# Reading the interface of a minibinder for 6-carboxy-5,6,7,8-tetrahydropterin synthase

The surface this binder covers is made of two short stretches of strand, flanked by loops and a piece of helix. Small residues leave room for a partner to come close, while histidines, an aspartate and an arginine offer polar contacts. It belongs to a bacterial 6-carboxy-5,6,7,8-tetrahydropterin synthase, and an 88-residue minibinder meets it mainly with strands of its own.

Target sequence: MAYSTRRFTFSAGHHYRVAAWSEDENQRVFGRLTVPHGHNYTLDVTVRGRVDRATGMVIDLAELKRIVNECVVERFDHADLNADPLFRGRVPTTENLAIVAWDLLAAKLGVERLWQVRVWEDATLFVDYRGGGEPQADEWARGDDRRGEATPRARR

Starting binder: MKTLEKIELENSTLEEIEALVKEKLEKLDNGEGDLIFVDLKDKNGEVLKTGFFVPGDSPETVKEPVEDLDLDSSGAVSAEIIIKRNKR

Predicted complex (target, then binder):
């Protein structure tokens, strides 16, 4: 089992607000984060699988790049996260962006291949997300021990 | 989103960027979902930092975010102002 990470970047705007709270409550909790502002996000996508004997790769790198660009980067690059339906009713925090990115990528790659997304809001702050809300005990306990399972496949 | 305008700036100060952002925001319609991104770029055209602005009630809503771009420490040699519209 090998783990391969690809890095992508995009720039997006956001602000933090809970609609059910008063303006004073939002200001007290979020402070200057209530003011629209932008970040240069970095997205690290880690996939896992058997190294193909013929190619020496876990996944077709061009296909991975295409999928991540289509599903995440092109959607959010130079966009307002608060205006995207995926953030309706959700504060567009780095945590929620990581969850949203995971869901979009898992739909295309499958959870058998998708291991982790890491979203950097800046050089000092990142969030790792591995799916399933809380870490699944099986994935946590066996994170690097999936070599005995069937070859990762898109088919069922 | 639809791009309404792109403006490239070379050798601009923060004050010049702030003034142009304010000028463009005054002409934008809050009800159309218009946005402004400001990209600070290195010599290779790579984006080092991005500012994000929406129409507000006063010019002062622009000043703090522009000051946060910090041209001196970014290493930027150019900027690009990108005006976009959210589709309805």
């Amino acid at each position: 089992m090998a783990y391969s990470t690809r890095r992508f970047t995009f720039s997006a705007g956001h602000h933090y607000r809970v609609a059910a709270w008063s303006e004073d409550e939002n200001q007290r909790v979020f402070g200057r984060l209530t003011v629209p502002h932008g970040h240069n996000y970095t997205l690290d996508v880690t996939v896992r699988g058997r190294v193909d004997r013929a190619t020496g790769m876990v996944i077709d790198l061009a296909e991975l790049k295409r999928i991540v660009n289509e599903c995440v980067v092109e959607r959010f690059d130079h966009a307002d996260l608060n205006a995207d339906p995926l953030f309706r009713g959700r504060v567009p925090t780095t945590e929620n962006l990581a969850i949203v990115a995971w869901d979009l990528l898992a739909a295309k790659l499958g959870v058998e291949r998708l291991w982790q997304v890491r979203v950097w809001e800046d050089a000092t702050l990142f969030v790792d997300y591995r799916g399933g809300g809380e870490p699944q005990a099986d994935e946590w306990a066996r994170g690097d021990d999936r070599r005995g399972e069937a070859t990762p496949r898109a088919r069922r | 989103m639809k791009t309404l305008e792109k403006i490239e700036l070379e050798n601009s100060t923060l004050e010049e960027i702030e003034a142009l952002v304010k000028e463009k925001l005054e002409k934008l319609d809050n009800g159309e979902g218009d946005l402004i991104f400001v990209d600070l770029k290195d010599k290779n055209g790579e984006v080092l930092k991005t500012g994000f602005f929406v129409p507000g009630d006063s010019p002062e809503t622009v000043k703090e975010p522009v000051e946060d771009l910090d041209l001196d420490s970014s290493g930027a040699v150019s900027a690009e102002i990108i005006i976009k519209r959210n589709k309805r």

All structures here are computed, and every effect on binding is an estimate that no experiment has tested. Each variant is compared with the reference, the best design so far, which is initially the starting binder.

## The binder's second and third strands

What happens when F37N puts a small amide in the binder's second strand?

Prediction: Affinity is far lower. Binder Phe37 rests against target Ala12, His78 and Ala79, whereas with asparagine the binder cannot be placed reliably. The likely cost is the loss of a broad nonpolar face over two methyl groups and a histidine ring.

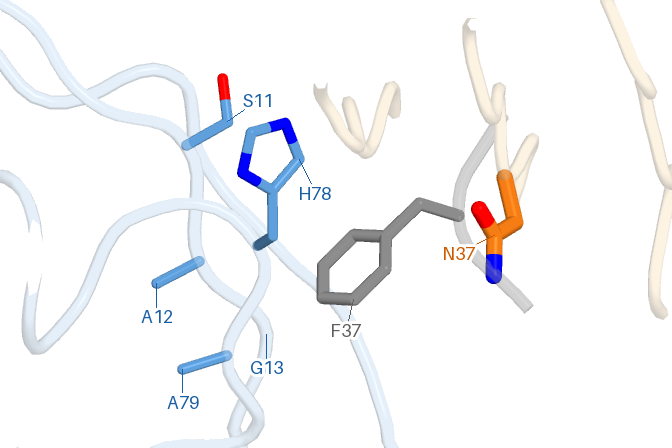
F37N near target Ala12, His78 and Ala79, with the old side chain gray, the new one orange and target residues blue. Dashes in these pictures mark polar contacts in a single prediction; the text goes by what most predictions agree on, which may be fewer bonds.

How does a different ring fare there, in F37H?

Prediction: Far lower affinity is expected, and no dependable binding arrangement emerges. Histidine is aromatic, but it is smaller and more polar than phenylalanine, which probably makes it a poor cover for the two target alanines.

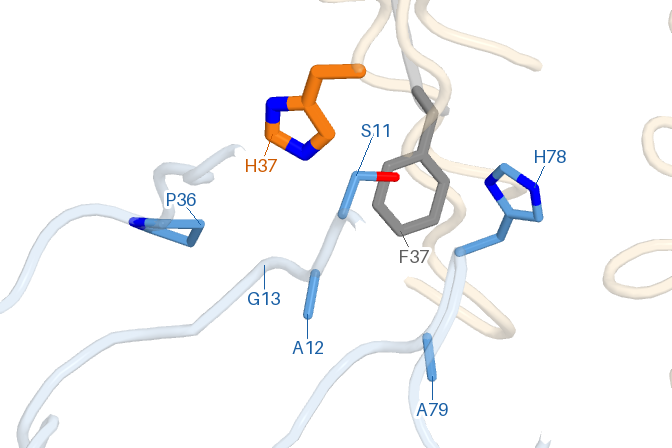
F37H beside target Ala12, Pro36, His78 and Ala79.

On the binder's third strand, what does F52Q do?

Prediction: Affinity drops steeply. Binder Phe52 lies against target Gly13, Pro36, His37 and Asp80, while the glutamine variant has no convincing placement. Glycine leaves its backbone accessible to a flat ring, and a flexible amide presumably covers it less well.

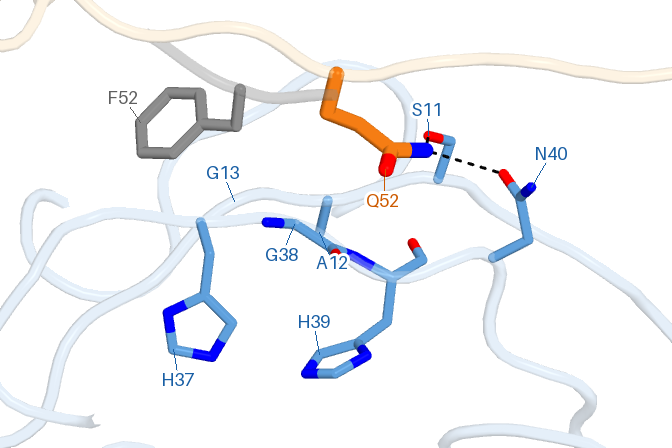
F52Q with target Gly13, His37 and neighboring strand residues.

What if F52Y adds a hydroxyl to that ring?

Prediction: Affinity is about the same. Binder Tyr52 touches the same four target residues and adds a hydrogen bond to Asp80. That bond may only repay the cost of taking both groups away from water. The reference keeps phenylalanine.

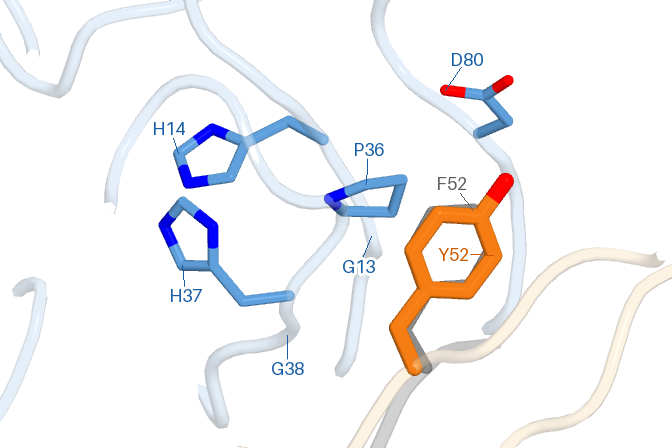
F52Y among target Gly13, Pro36, His37 and Asp80.

Back on the second strand, how does F37T compare?

Prediction: This variant has much lower affinity. The ring's contacts with target Ala12, His78 and Ala79 give way to an uncertain complex. Threonine generally suits strands, but it seems too short and polar to fill this space.

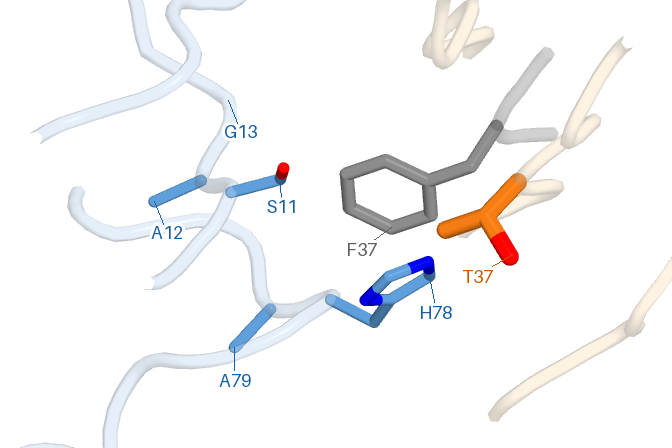
F37T facing target Ala12, His78 and Ala79.

And a wholly nonpolar branched side chain, with F37I?

Prediction: Affinity is again far lower, without a trustworthy model of the complex. Isoleucine is both hydrophobic and comfortable in strands, so those properties appear insufficient to replace the ring against target His78 and the alanines.

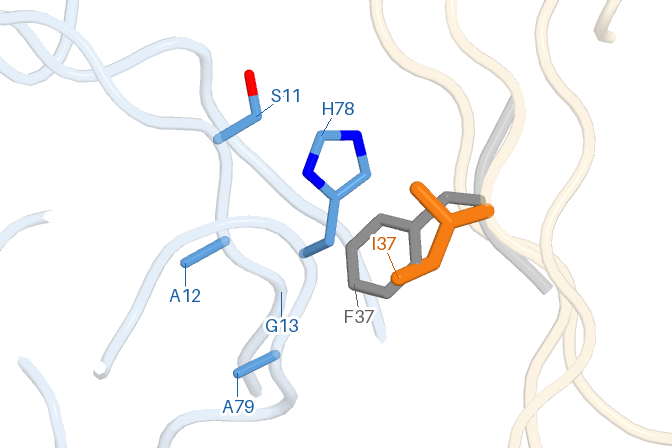
F37I next to target Ala12, Gly13, His78 and Ala79.

What does histidine do on the third strand, in F52H?

Prediction: It lowers affinity greatly, and the binder's position becomes uncertain. A smaller, more polar ring apparently cannot reproduce the fit of phenylalanine over target Gly13 and Pro36.

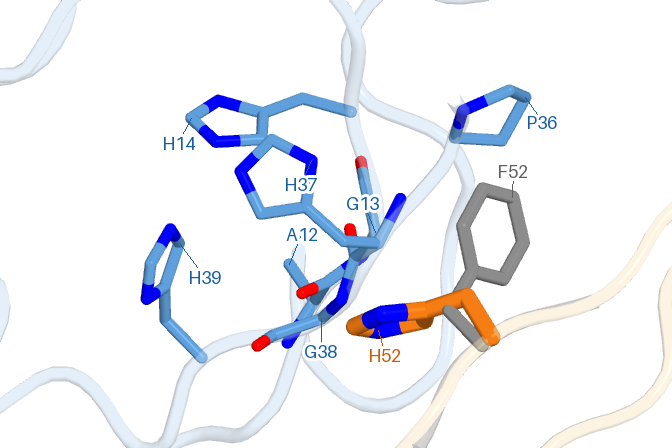
F52H laid onto the earlier design's pose, near target Gly13, Pro36 and His37.

Two residues away, what follows from T50Q?

Prediction: Affinity falls far below the reference. Binder Thr50 sits against target Ser11 and hydrogen bonds to Ser11 and Asn40, with a backbone hydrogen bond to Asn40 as well. Glutamine yields no reliable complex, perhaps because its longer side chain overshoots these nearby partners.

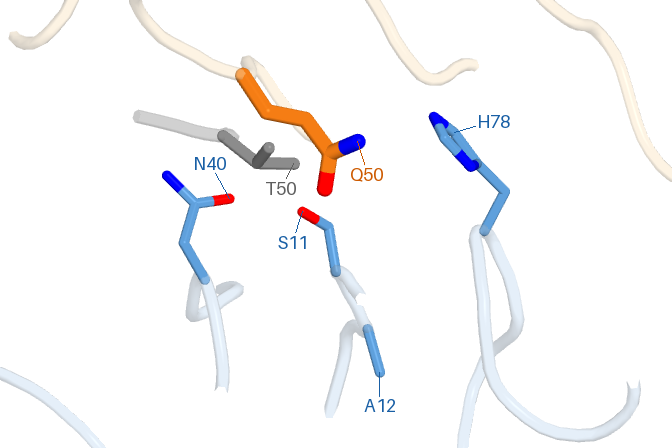
T50Q beside target Ser11, Ala12 and Asn40.

How does leucine serve on the second strand, in F37L?

Prediction: Much lower affinity results, and the binder finds no well-defined placement. Leucine branches farther from the backbone than isoleucine, yet fares similarly. Together, the changes at this position suggest that target Ala12, His78 and Ala79 favor a large, flat, nonpolar partner.

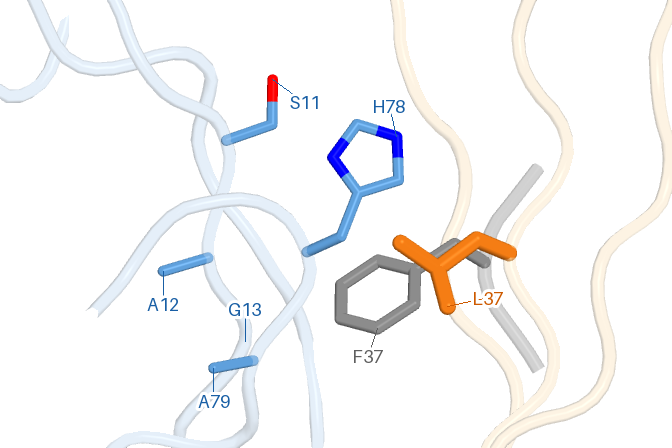
F37L with target Ala12, His78 and Ala79.

What if F52G removes a side chain altogether?

Prediction: Affinity is far lower. Glycine has nothing to replace the ring's contacts with target Gly13, Pro36, His37 and Asp80, and the bound arrangement is left in doubt. Its flexibility may also loosen the strand.

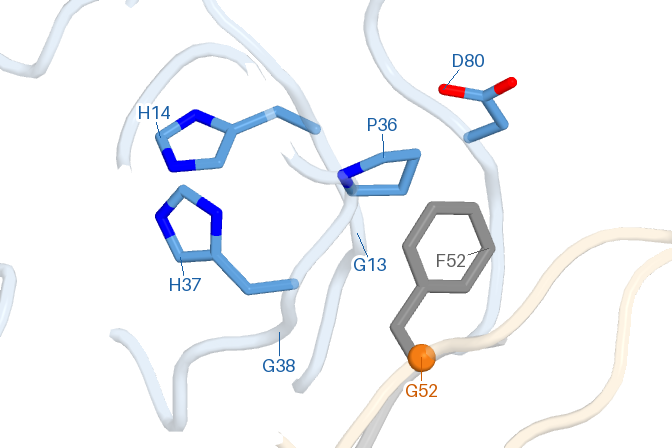
F52G laid onto the earlier design's pose, near target Gly13, Pro36, His37 and Asp80.

## The helices and the sheet between them

What comes of D29N, which removes a negative charge from the binder's first helix?

Prediction: Affinity is higher, and D29N joins the reference. Neither aspartate nor asparagine makes a lasting contact with the target from this position, so the contacts do not explain the gain.

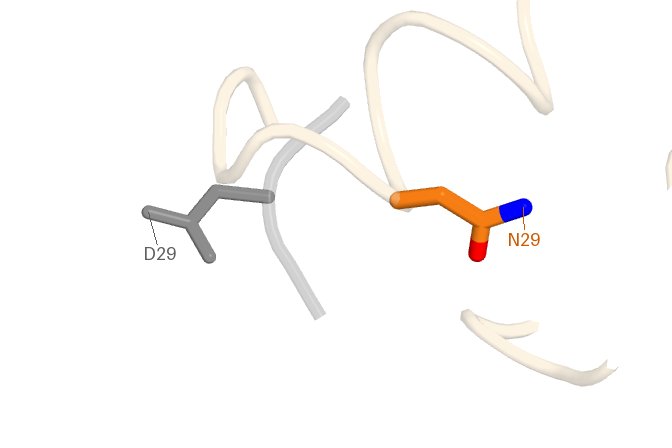
D29N with the old binder laid onto the new pose and no target residue close enough to draw.

On the fourth strand, what does K84N do?

Prediction: Affinity is essentially unchanged, so the reference keeps lysine. Either residue hydrogen bonds to the backbone of target His78, but with asparagine the binder shifts. Its Lys2 gains hydrogen bonds to the backbones of target Glu74, Arg75 and Asp77, while its Phe37, Asp39 and Phe52 lose packing against target Ala79, His78 and Gly13, respectively. These gains and losses may cancel.

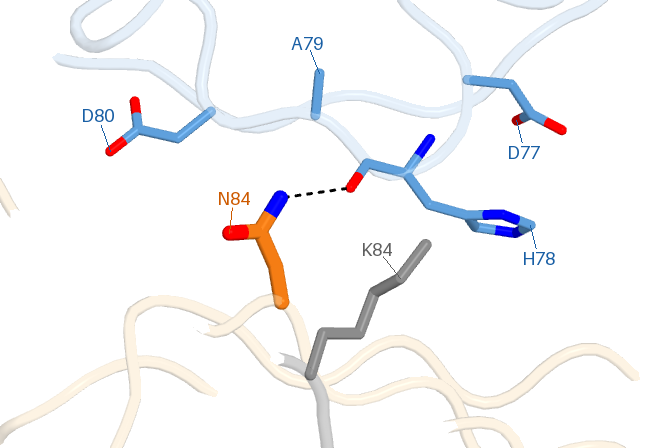
K84N beside target Asp77, His78, Ala79 and Asp80.

How does leucine fare on the third strand, in F52L?

Prediction: Affinity is much lower. Binder Leu52 still touches target Gly13, Pro36 and His37, but no longer reaches Asp80. Binder Glu64 and Asp68 lose their salt bridges to target Arg32, and binder Lys84 loses its hydrogen bond to target His78, although binder Ile82 picks up contact with that histidine. The ring may therefore help seat the whole binder.

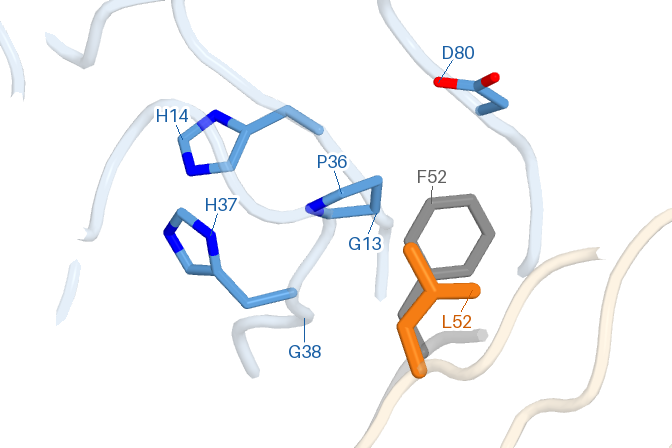
F52L among target Gly13, Pro36, His37 and Asp80.

What happens when L35G strips a side chain from the second strand?

Prediction: Affinity rises, and L35G is carried forward with D29N. Binder Leu35 lies against target Asp80, whereas glycine makes no persistent contact and binder Met1 meets Asp80 instead. The hydrogen bonds from binder Thr50 to target Asn40, seen in the starting model, reappear, while binder Glu64 loses its salt bridge to target Arg32. Removing bulk beside the aspartate may let the strands settle together more comfortably.

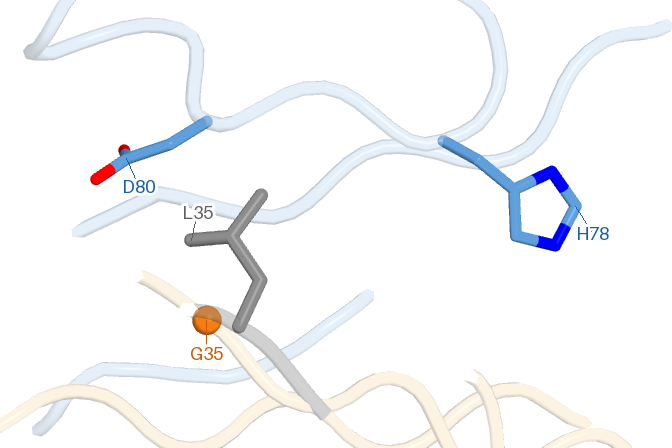
L35G near target His78 and Asp80.

In the second helix, what is the effect of P65K?

Prediction: Higher affinity makes this variant the new reference. Binder Pro65 has no consistent target contact, but Lys65 hydrogen bonds to the backbone of target Pro36. Replacing proline also restores a backbone NH, so a more regular helix could contribute alongside the new bond.

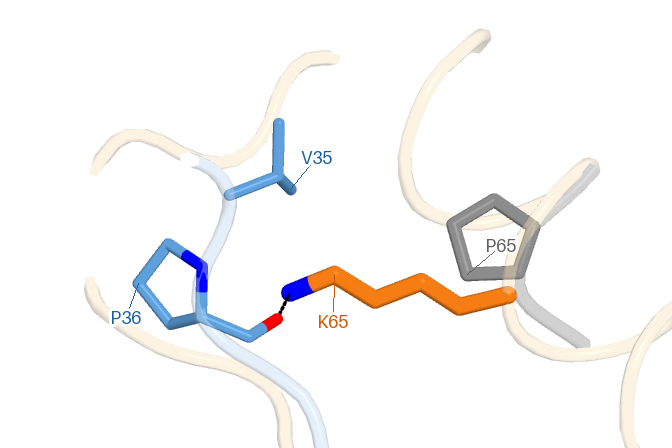
P65K beside target Val35 and Pro36.

What does D39N do by removing a charge from the second strand?

Prediction: Affinity is lower, and aspartate stays. Both residues touch and hydrogen bond to target His78. With asparagine, binder Val47 gains contact with target Asn40, but binder Thr50 loses its hydrogen bonds there. That loss may explain the result, as could a weaker attraction between histidine and a neutral amide.

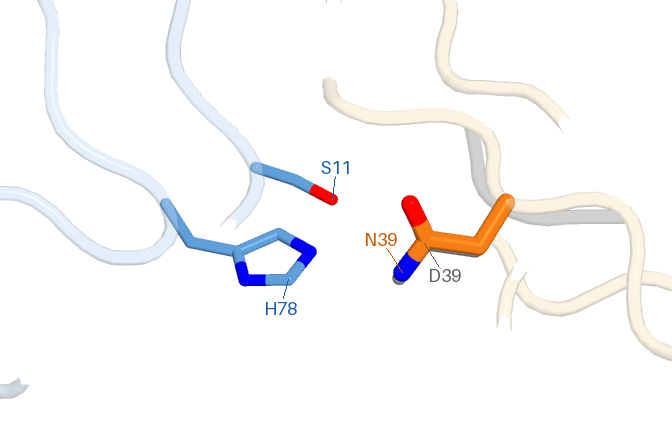
D39N with target Ser11 and His78.

What if F52R brings a positive charge to the third strand?

Prediction: Affinity comes out lower, so the reference stands. Binder Arg52 keeps contact with target Gly13, His37 and Asp80 and forms a salt bridge to Asp80, but gives up Pro36. Binder Thr50 also loses its hydrogen bonds to target Asn40. The salt bridge apparently cannot compensate, even with binder Val47, Thr50 and Ile82 gaining contact with target Asn40, His39 and His78, respectively.

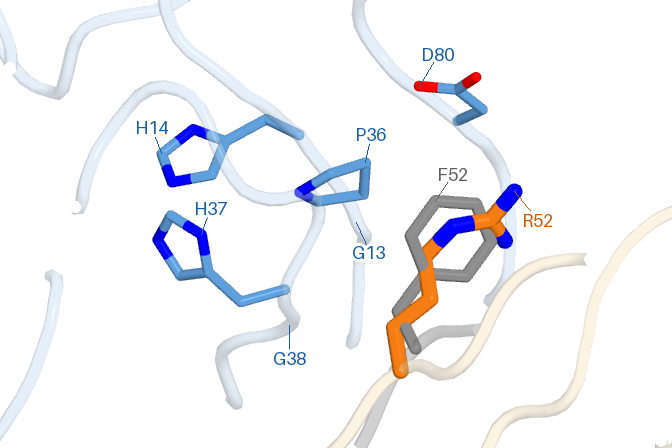
F52R among target Gly13, Pro36, His37 and Asp80.

## The whole interface

The best design combines D29N, L35G and P65K. Its predicted affinity is far higher than that of the starting binder, and its interface is modeled with confidence, including both salt bridges to target Arg32.

Final binder: MKTLEKIELENSTLEEIEALVKEKLEKLNNGEGDGIFVDLKDKNGEVLKTGFFVPGDSPETVKEKVEDLDLDSSGAVSAEIIIKRNKR

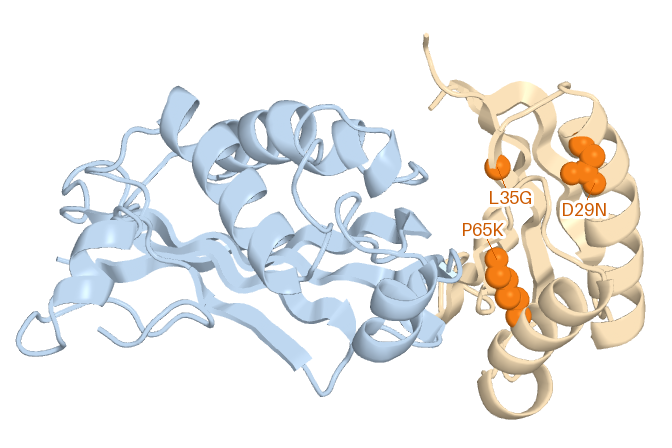
The final complex, with the target pale blue, the binder pale orange and the side chains that differ from the start as orange spheres.

So what does this target want from a binder? The predictions favor two large aromatic side chains: phenylalanine at binder position 37, over target Ala12, Gly13, His78 and Ala79, and phenylalanine or tyrosine at 52, over target Gly13, Pro36, His37 and Asp80. Beside them, they favor the binder's compact Thr50 for target Ser11 and Asn40, and its charged Asp39 for target His78.

Around this center, the favored binder has glycine at 35, asparagine at 29 and a lysine at 65 that reaches the backbone of target Pro36. It retains Glu64 and Asp68 opposite target Arg32, though no variant changes them, and position 84 accepts lysine or asparagine.

The predictions argue against smaller or nonaromatic replacements for either ring, glutamine at 50 and asparagine at 39. They also caution against judging a change by one new hydrogen bond or salt bridge, since its value depends on what the rest of the interface gives up.